The target was the UPF0250 protein E2O56_02265 from Pseudomonadota, with this sequence: MSKQESVFEFPCEFPIKVVGKAAPSFQTTIMDIVRRHVPDLTEDSVRSTGSKKGKFVSLTITIVATGREQLDSIYRDLSSCDSVLMAL

The starting binder was an antibody Fv, its heavy and light chains each numbered sequentially: VH: EVQLVESGGGLVKPGGSLRLSCAASGFTFSEYWMSWVRQTPEKRLEWVATINNGGSTTYFPDSVQGRFTISRDNAKNSLYLQMNSLRAEDTAVYYCARLQMLVSVNGLDSWGQGTTVTVSS VL: DIVMTQTPLSLSVTPGQPASISCKSSQSSVDSEGLSSVNWYLQKPGQSPQLLIYLVSNRFSGVPDRFSGSGSGTDFTLKISRVEAEDVGVYYCLQIHVTLLTFGGGTKVEIK

This is the structural model for those sequences.
């Protein structure tokens, strides 16, 4: 049995995309989660887009990813967050 | 080895209720979102419900919203679908499936064998 | 609502020949409302669906390299470079858009 190989060459610039319910604390909550795995994360790394009806917020957080394990840890933490509707 | 085993299907009259169960093994159930997907007699696949890993947030398509409830018991590695006000168009094979949102795998990556629900007068 | 239109409805393929299946989403990926992910599934006779391709083009673990996925925007394609007898069944695309999961209508693949 073989494990799937990573499709990325690390380190690489990686745009983490997260959609959640619109709330004042959403961006701060997501940034805190990502910062656990990317300690030097800055506010310059994030872009935010709201939906037309204001129900959702989409964040793109661009990091320099160091490995598949780091990315999977980030995405696991994001998917455990009640405010998160989708992460890519 | 990931295993998902559905149960609780059967014959029910329109307007009736039925509760489906899904027993999970071979993975840490509480770390994953779970979904129910049904397959109609015409072989169309239709999403029915999704629940996050902690059970605090649930999602439904309009066709079942207000009639179906999804829940989980992480201590028992079990997923449930409560179906109320059943209609003939709810007749289908109901699958539980594991939903992943990781870079290394994304989507409904493990499915059970299905349990059959028939809604008929 | 998102509709995934899958073509053809059926395919009869000589063993060893290629097959191609198309899915078109009614909603463009340039929609600023959220994220989209496109997956492909195979349901072999008498079995439940199994994941083949996720995030448009990534093969799931254990999937042979004769399967490939591609596409962008609203147009997505699954290709089988050389169809084998074990590849028979119904293929479905799935789009995940925020909380919505929308399946295509299916494509039955048979060996001629």
């Amino acid at each position: 049995m073989s494990k799937q190989e990573s499709v990325f060459e690390f380190p690489c610039e990686f745009p983490i995309k997260v959609v959640g319910k619109a709330a004042p604390s959403f961006q701060t909550t997501i940034m805190d989660i990502v910062r656990r795995h990317v300690p030097d994360l800055t506010e310059d790394s994030v872009r935010s887009t709201g939906s037309k009806k204001g129900k959702f917020v989409s964040l793109t957080i661009t990091i320099v990813a160091t490995g598949r394990e780091q990315l999977d840890s980030i995405y696991r933490d994001l998917s455990s967050c009640d405010s998160v509707l989708m992460a890519l | 080895e990931v295993q998902l085993v559905e149960s609780g299907g059967g014959l029910v009259k329109p307007g009736g209720s039925l509760r489906l169960s899904c027993a999970a093994s071979g993975f840490t159930f509480s770390e994953y979102w779970m979904s129910w997907v049904r397959q109609t007699p015409e072989k169309r696949l239709e999403w029915v419900a999704t629940i996050n890993n902690g059970g605090s947030t649930t999602y439904f398509p309009d066709s079942v919203q207000g009639r179906f409830t999804i829940s989980r018991d992480n201590a028992k590695n079990s997923l449930y679908l409560q179906m109320n006000s059943l209609r003939a168009e709810d007749t289908a094979v109901y699958y539980c499936a594991r939903l992943q949102m990781l870079v290394s795998v994304n989507g409904l990556d493990s499915w059970g064998q299905g349990t059959t629900v028939t809604v008929s007068s | 609502d998102i509709v995934m239109t899958q073509t053809p409805l059926s395919l009869s393929v000589t063993p060893g020949q290629p097959a191609s299946i198309s899915c078109k989403s009614s909603q463009s990926s340039v929609d600023s409302e959220g994220l989209s992910s496109v997956n492909w599934y195979l349901q072999k006779p008498g079995q439940s669906p199994q994941l083949l391709i996720y995030l448009v083009s990534n093969r799931f673990s254990g999937v042979p390299d004769r399967f490939s996925g591609s596409g962008s925007g609203t147009d997505f394609t699954l290709k089988i470079s050389r169809v084998e007898a074990e590849d028979v069944g119904v293929y479905y695309c799935l789009q995940i858009h925020v909380t919505l999961l929308t399946f295509g209508g299916g494509t039955k693949v048979e060996i001629k």

All structures and effects on binding were computed, not measured in an experiment.

The first round changed light Val98 to Gly, in CDR-L3, and was predicted to impair binding. In the starting design, our reference, the valine rested against target Val19 and Leu85. With glycine, the complex could not be modelled reliably. Losing a nonpolar side chain and loosening the loop were both plausible causes, and the valine stayed.

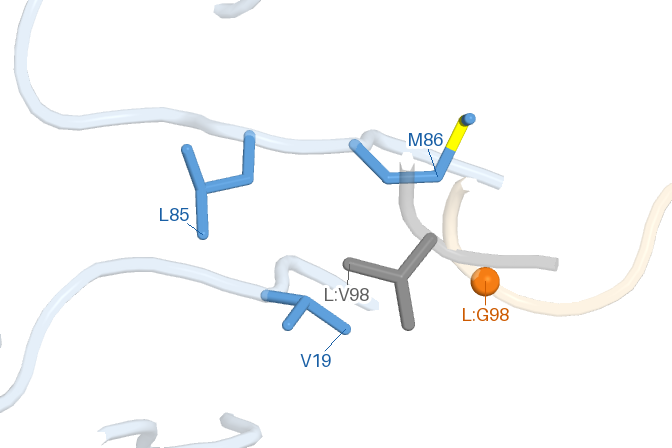
Light Val98 to Gly beside target Val19, Leu85 and Met86, with the old side chain in gray, the new residue in orange and the target residues in blue. Dashes in these pictures mark polar contacts in a single prediction; some don't hold up in repeat predictions, and the text doesn't count them.

Next came a pair in CDR-H3, heavy Leu102 to Pro and heavy Ser104 to Tyr, which came out behind in the prediction. The leucine had lain against target Tyr75 and Arg76, whereas proline only grazed the surface. The tyrosine kept the serine's contact with target Arg68 but none of its hydrogen bonds to Asp72. The binder shifted, and the heavy Val103 backbone also let go of that aspartate. The loop seemed to have lost its anchorage, though neither edit could be blamed alone.

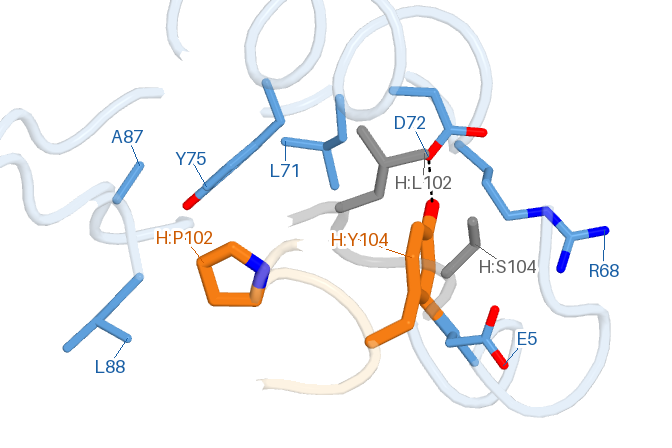
Heavy Leu102 to Pro and heavy Ser104 to Tyr, with target Arg68, Leu71, Asp72 and Tyr75.

Round three combined heavy Met101 to Phe with light Val98 to Ala, and predicted binding hardly moved. The methionine, in CDR-H3, had leaned on target Met86, and the valine on Val19 and Leu85; both replacements made only glancing contact. As the binder resettled, however, light Leu35 reached target Phe8 and Phe14, and heavy Leu102 met Asp72, perhaps making up the difference. Neither edit was kept.

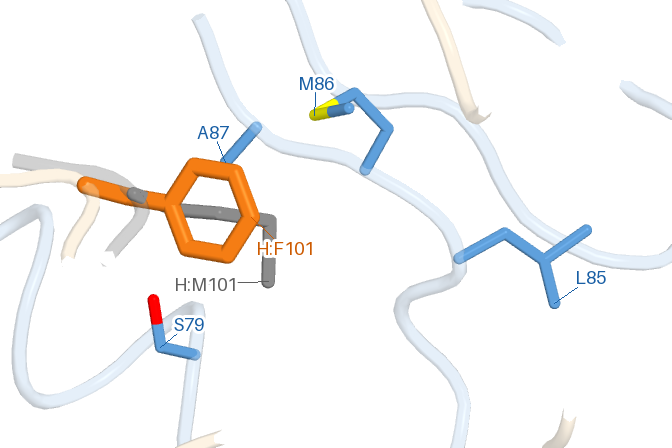
Heavy Met101 to Phe near target Ser79, Leu85, Met86 and Ala87.

Changing light Leu35 to Asp, in CDR-L1, left the expected affinity about level. The leucine had spread across target Lys17, Val19, Met86 and Leu88. Aspartate gave up the nonpolar partners but formed a salt bridge with that lysine, while light Glu33 gained one with target Arg47. Charge pairing apparently compensated for the lost packing, and the reference stood.

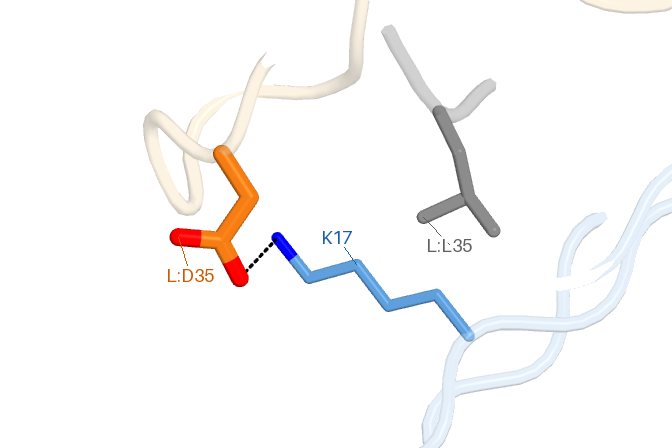
Light Leu35 to Asp beside target Lys17, with the old binder laid onto the new pose.

In round five, heavy Ser104 to Pro and light Thr99 to Arg were together predicted to diminish binding severely. No dependable model of the complex emerged, so only the old contacts offered clues. Proline lacks the backbone NH and the hydroxyl with which serine could bond to target Asp72. In CDR-L3, a long, charged arginine replaced a threonine that had sat against target Leu85. Either could have done the damage.

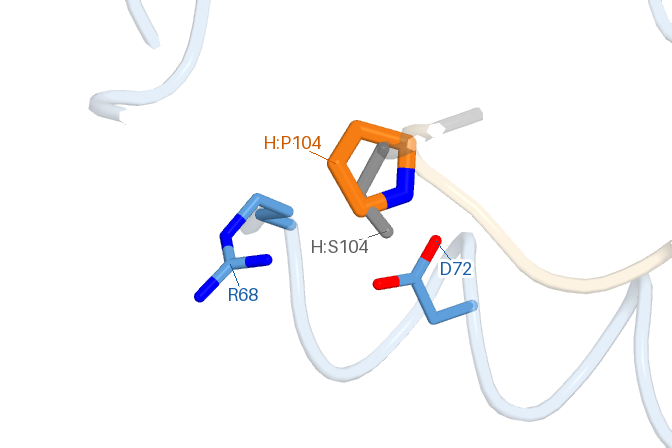
Heavy Ser104 to Pro near target Arg68 and Asp72, with the variant laid onto the earlier design's pose.

Heavy Ser104 to Trp, tried alone, came out about even in the prediction. The large ring lay against target Phe8, Arg68, Leu71 and Asp72, and the residue still hydrogen-bonded to the aspartate. But heavy Leu102 came away from target Tyr75 and Arg76, and heavy Val103 lost its backbone bond to Asp72. The position evidently accepted bulk at some expense to its neighbours, and serine was retained.

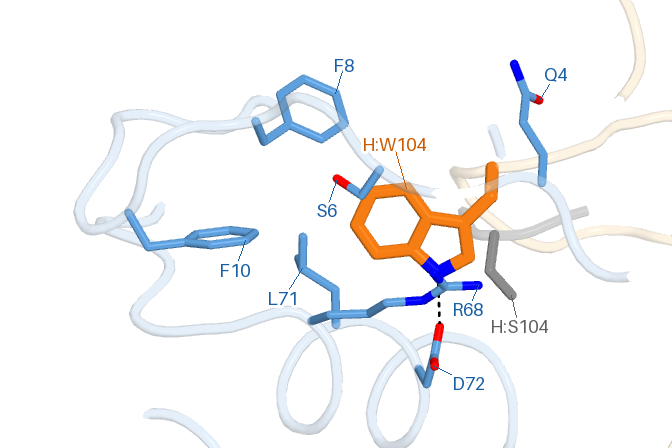
Heavy Ser104 to Trp among target Phe8, Phe10, Arg68, Leu71 and Asp72.

Round seven changed heavy Thr57 to Asn, in CDR-H2, and was expected to enhance affinity. Threonine had only skimmed target Lys21 and Asp82, while asparagine hydrogen-bonded to the Asp82 backbone. Its longer polar side chain probably suited a spot where heavy Asn52 and Ser56 already engaged the aspartate. Elsewhere, heavy Leu102 gained contact with target Asp72, while heavy Trp33 and light Ile96 eased off target Leu85 and Met86. This design became the reference.

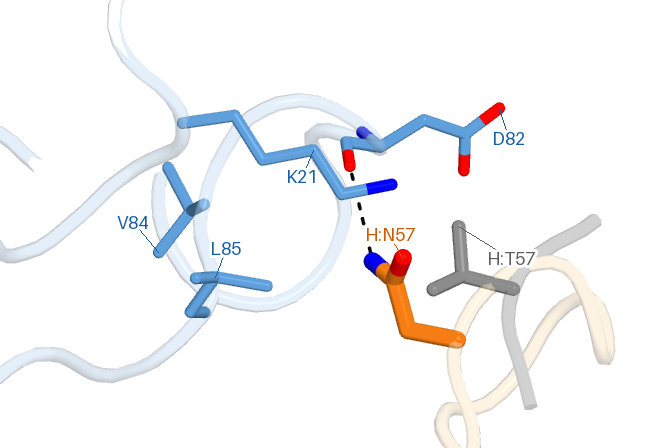
Heavy Thr57 to Asn with target Lys21, Asp82, Val84 and Leu85.

Back in CDR-L1, light Asp31 to Glu made no real difference to predicted binding. The aspartate's salt bridge with target Lys17 dwindled to a faint contact, while light Val98 picked up target Met86. That bridge therefore looked dispensable, but the edit brought no advantage and was dropped.

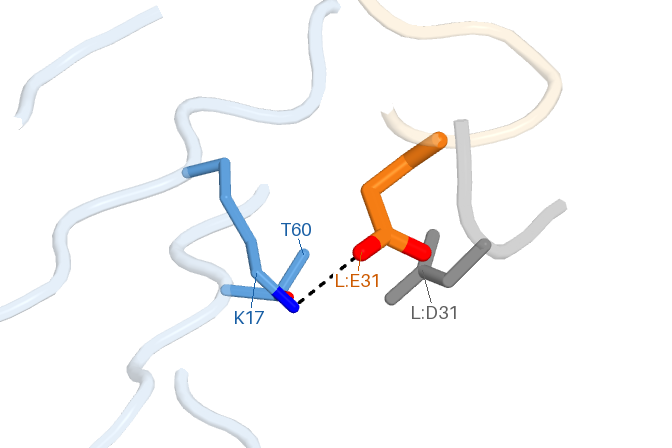
Light Asp31 to Glu near target Lys17 and Thr60.

With heavy Asn53 to Thr and light Tyr54 to Phe, the ninth variant was predicted to bind more tightly. The local contacts did not explain why. In CDR-H2, threonine brushed target Ser79 and Ser80 just as asparagine had, and in the light framework, removing the tyrosine hydroxyl cost a hydrogen bond to target Gln4. The benefit may have come from a shift of the binder, which returned heavy Trp33 to target Leu85 and let light Glu33 touch target Lys52 and bond to its backbone. Both edits entered the reference.

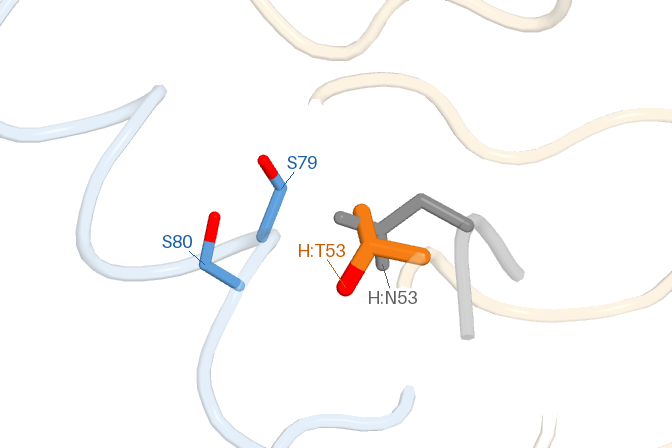
Heavy Asn53 to Thr beside target Ser79 and Ser80.

Round ten paired heavy Ser56 to Gly with light Glu33 to Arg and was expected to reduce affinity. Glycine gave up the serine's hydrogen bond to target Asp82. The arginine, reversing a charge in CDR-L1, left target Ser51 and Lys52 for Phe14 and Leu88. The binder moved and CDR-H2 made other hydrogen bonds, but these apparently fell short of replacing what the pair had removed.

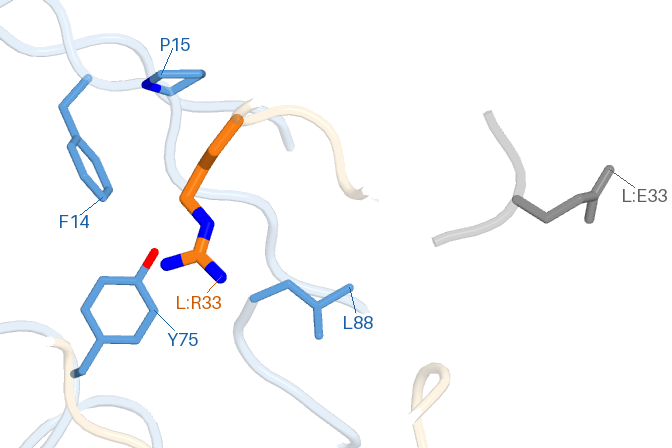
Light Glu33 to Arg with target Phe14, Pro15, Tyr75 and Leu88, the old binder laid onto the new pose.

Light Ser36 to Thr and light Ile96 to Ala followed, and the prediction was essentially a tie. Light residue 36 remained at the fringe of target Met86 and Leu88. In CDR-L3, the short alanine lost most of the isoleucine's contact with that methionine, possibly offset by light Val98 reaching target Phe56. The reference was unchanged.

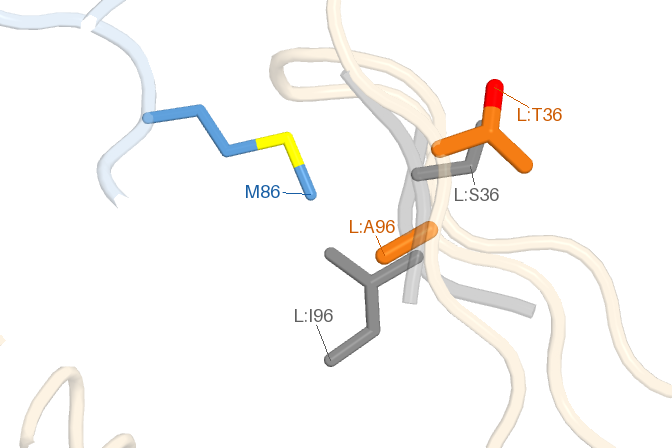
Light Ser36 to Thr and light Ile96 to Ala around target Met86.

In round twelve, light Ser32 to Lys gave a variant predicted to bind more weakly. Neither residue held a lasting contact with the target, but the adjacent light Glu33 lost its hydrogen bond to the target Lys52 backbone. Added positive charge may have been unwelcome near a target loop carrying Lys52 and Lys53, a reading that also fitted round ten.

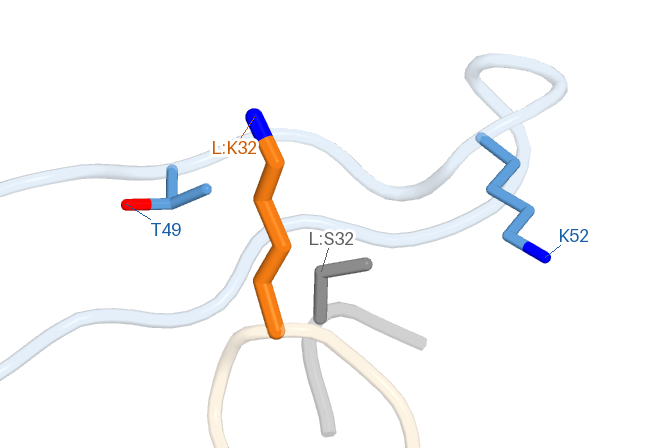
Light Ser32 to Lys near target Thr49 and Lys52.

Heavy Val103 to Pro, together with light Ser37 to Thr, was predicted to boost binding. The valine had touched target Phe8, Leu71 and Tyr75; proline settled against the rings of Phe14 and Tyr75. In CDR-L1, threonine's extra methyl group firmed up a marginal contact with target Leu88. Heavy Met101 also gained target Met86, and light Val98 gained Phe56. Heavy residues 103 and 104 both lost backbone bonds to target Asp72, so a better nonpolar fit seemingly outweighed them. The edits shared the credit and joined the reference.

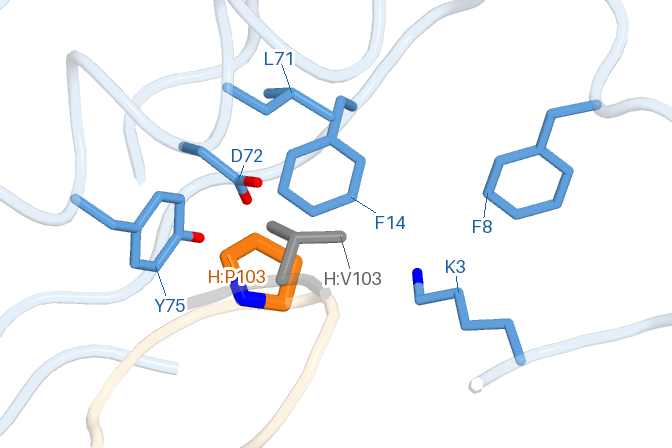
Heavy Val103 to Pro among target Phe8, Phe14, Leu71, Asp72 and Tyr75.

Round fourteen, heavy Pro103 to Asn with light Phe54 to Leu, came out behind in the prediction. The asparagine left target Phe14 and scarcely reached Tyr75. As the binder shifted, hydrogen bonds broke between heavy Ser104 and target Asp72 and between heavy Asn57 and target Lys21. A polar amide probably suited the aromatic patch poorly. Light residue 54 had no stable target contact in either form, though an indirect effect remained possible.

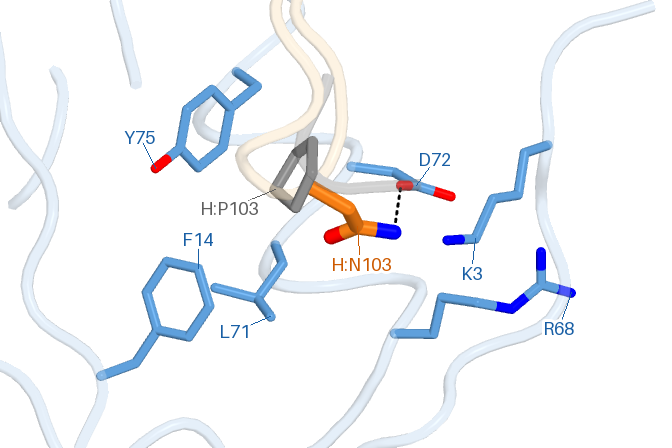
Heavy Pro103 to Asn with target Phe14, Arg68, Asp72 and Tyr75.

Returning light Phe54 to Tyr left predicted affinity much as it was. Neither ring engaged the target consistently, and the old bond to target Gln4 did not reappear. This hinted that heavy Thr53 had mattered more in round nine, although the surrounding design had since changed. Phenylalanine stayed.

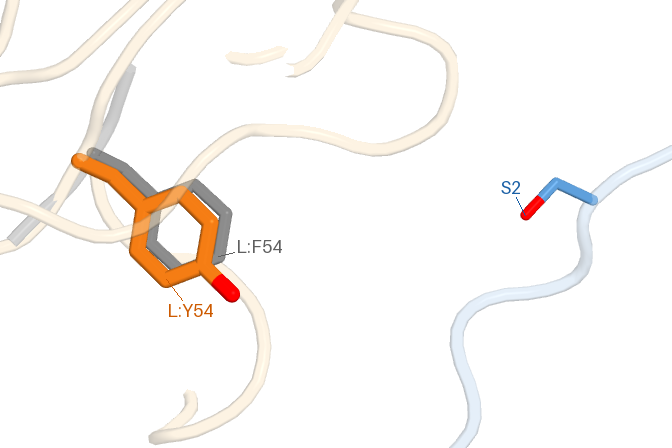
Light Phe54 to Tyr near target Ser2.

The sixteenth round combined heavy Trp33 to Tyr, in CDR-H1, with light Leu35 to Asp, and was predicted to impair binding. Tryptophan had both covered target Leu85 and bonded to the Ser79 backbone; tyrosine bonded to the Val84 backbone instead. The aspartate retained target Val19 and bonded to Ser58, but surrendered the rest of the leucine's broad footprint. It had been tolerated in round four, which cast suspicion on the tyrosine, yet this time it formed no salt bridge with target Lys17, so both edits may have contributed.

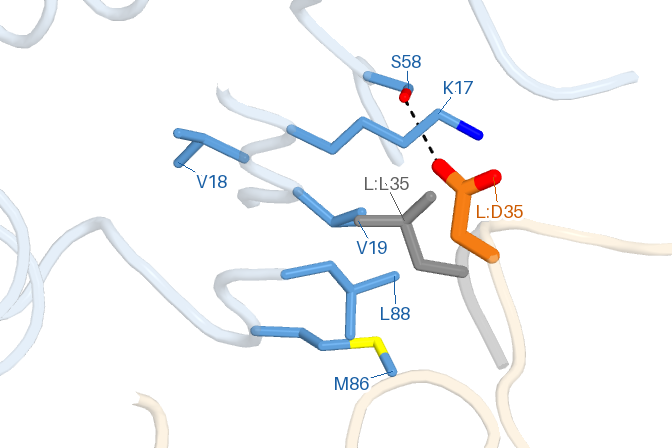
Light Leu35 to Asp with target Lys17, Val19, Ser58, Met86 and Leu88.

Light Phe54 to Tyr was then tried with light Phe60 to Leu, in CDR-L2, with no appreciable change in computed binding. Neither position held on to the target before or after, which probably explained the tolerance, although heavy Met101 slipped off target Met86. The pair was not adopted.

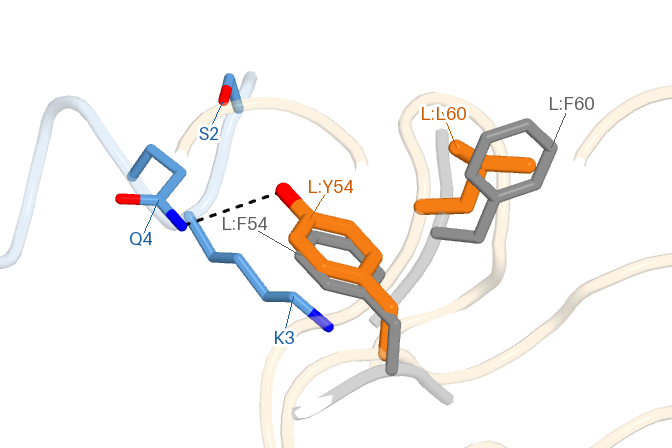
Light Phe54 to Tyr and light Phe60 to Leu near target Ser2, Lys3 and Gln4.

In round eighteen, heavy Asn57 to Tyr and light Val98 to Gly were expected to reduce affinity sharply. Tyrosine lay against target Lys21 and Asp82 without the hydrogen bonds that asparagine had made to them. Glycine vacated the patch formed by target Val19, Phe56 and Leu85, and light Glu33 parted from target Lys52. The glycine had already been unfavorable alone, so the tyrosine's share of the loss was uncertain.

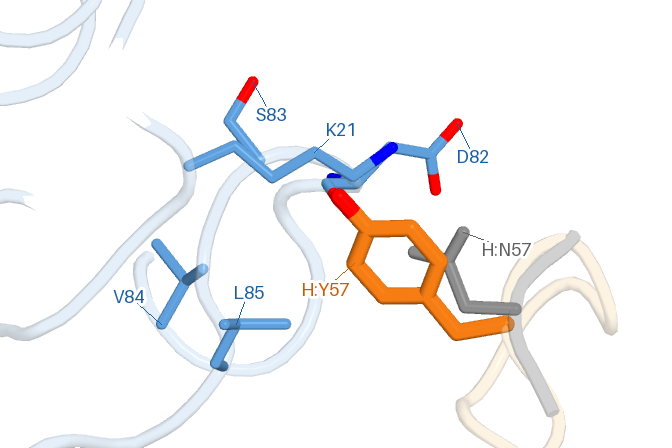
Heavy Asn57 to Tyr with target Lys21, Asp82, Ser83, Val84 and Leu85.

The best design overall was thus the reference from round thirteen, predicted to bind far more tightly than the start. It carried heavy Asn53 to Thr, Thr57 to Asn and Val103 to Pro, along with light Ser37 to Thr and Tyr54 to Phe.

Its sequence was: VH: EVQLVESGGGLVKPGGSLRLSCAASGFTFSEYWMSWVRQTPEKRLEWVATINTGGSNTYFPDSVQGRFTISRDNAKNSLYLQMNSLRAEDTAVYYCARLQMLPSVNGLDSWGQGTTVTVSS VL: DIVMTQTPLSLSVTPGQPASISCKSSQSSVDSEGLSTVNWYLQKPGQSPQLLIFLVSNRFSGVPDRFSGSGSGTDFTLKISRVEAEDVGVYYCLQIHVTLLTFGGGTKVEIK

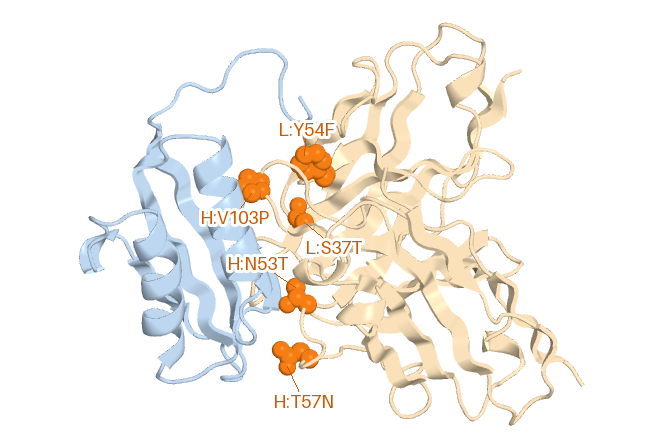
The whole final complex, with the target in pale blue, the binder in pale orange and the side chains that differ from the start as orange spheres.

So what did this target want from a binder? The predictions favored nonpolar cover for its strands, around Val19, Phe56, Leu85, Met86 and Leu88, supplied by heavy Trp33, Tyr59 and Met101 and by light Leu35, Thr37, Val98 and Thr99. In CDR-H3, they favored heavy Leu102 against the target helix and a compact nonpolar residue at heavy 103 against target Phe14 and Tyr75. Around that packing, they preferred hydrogen-bonding side chains: heavy Asn52, Ser56 and Asn57 at target Asp82, heavy Ser104 at target Asp72, and light Glu33 at the target Lys52 backbone.

The clearest things to avoid, each predicted to weaken binding alone, were glycine at light 98 and lysine at light 32. Paired edits argued more tentatively against arginine at light 33 or 99, proline at heavy 102, a polar residue at heavy 103, replacing heavy Trp33, and giving up the hydrogen bonding of heavy 56, 57 or 104.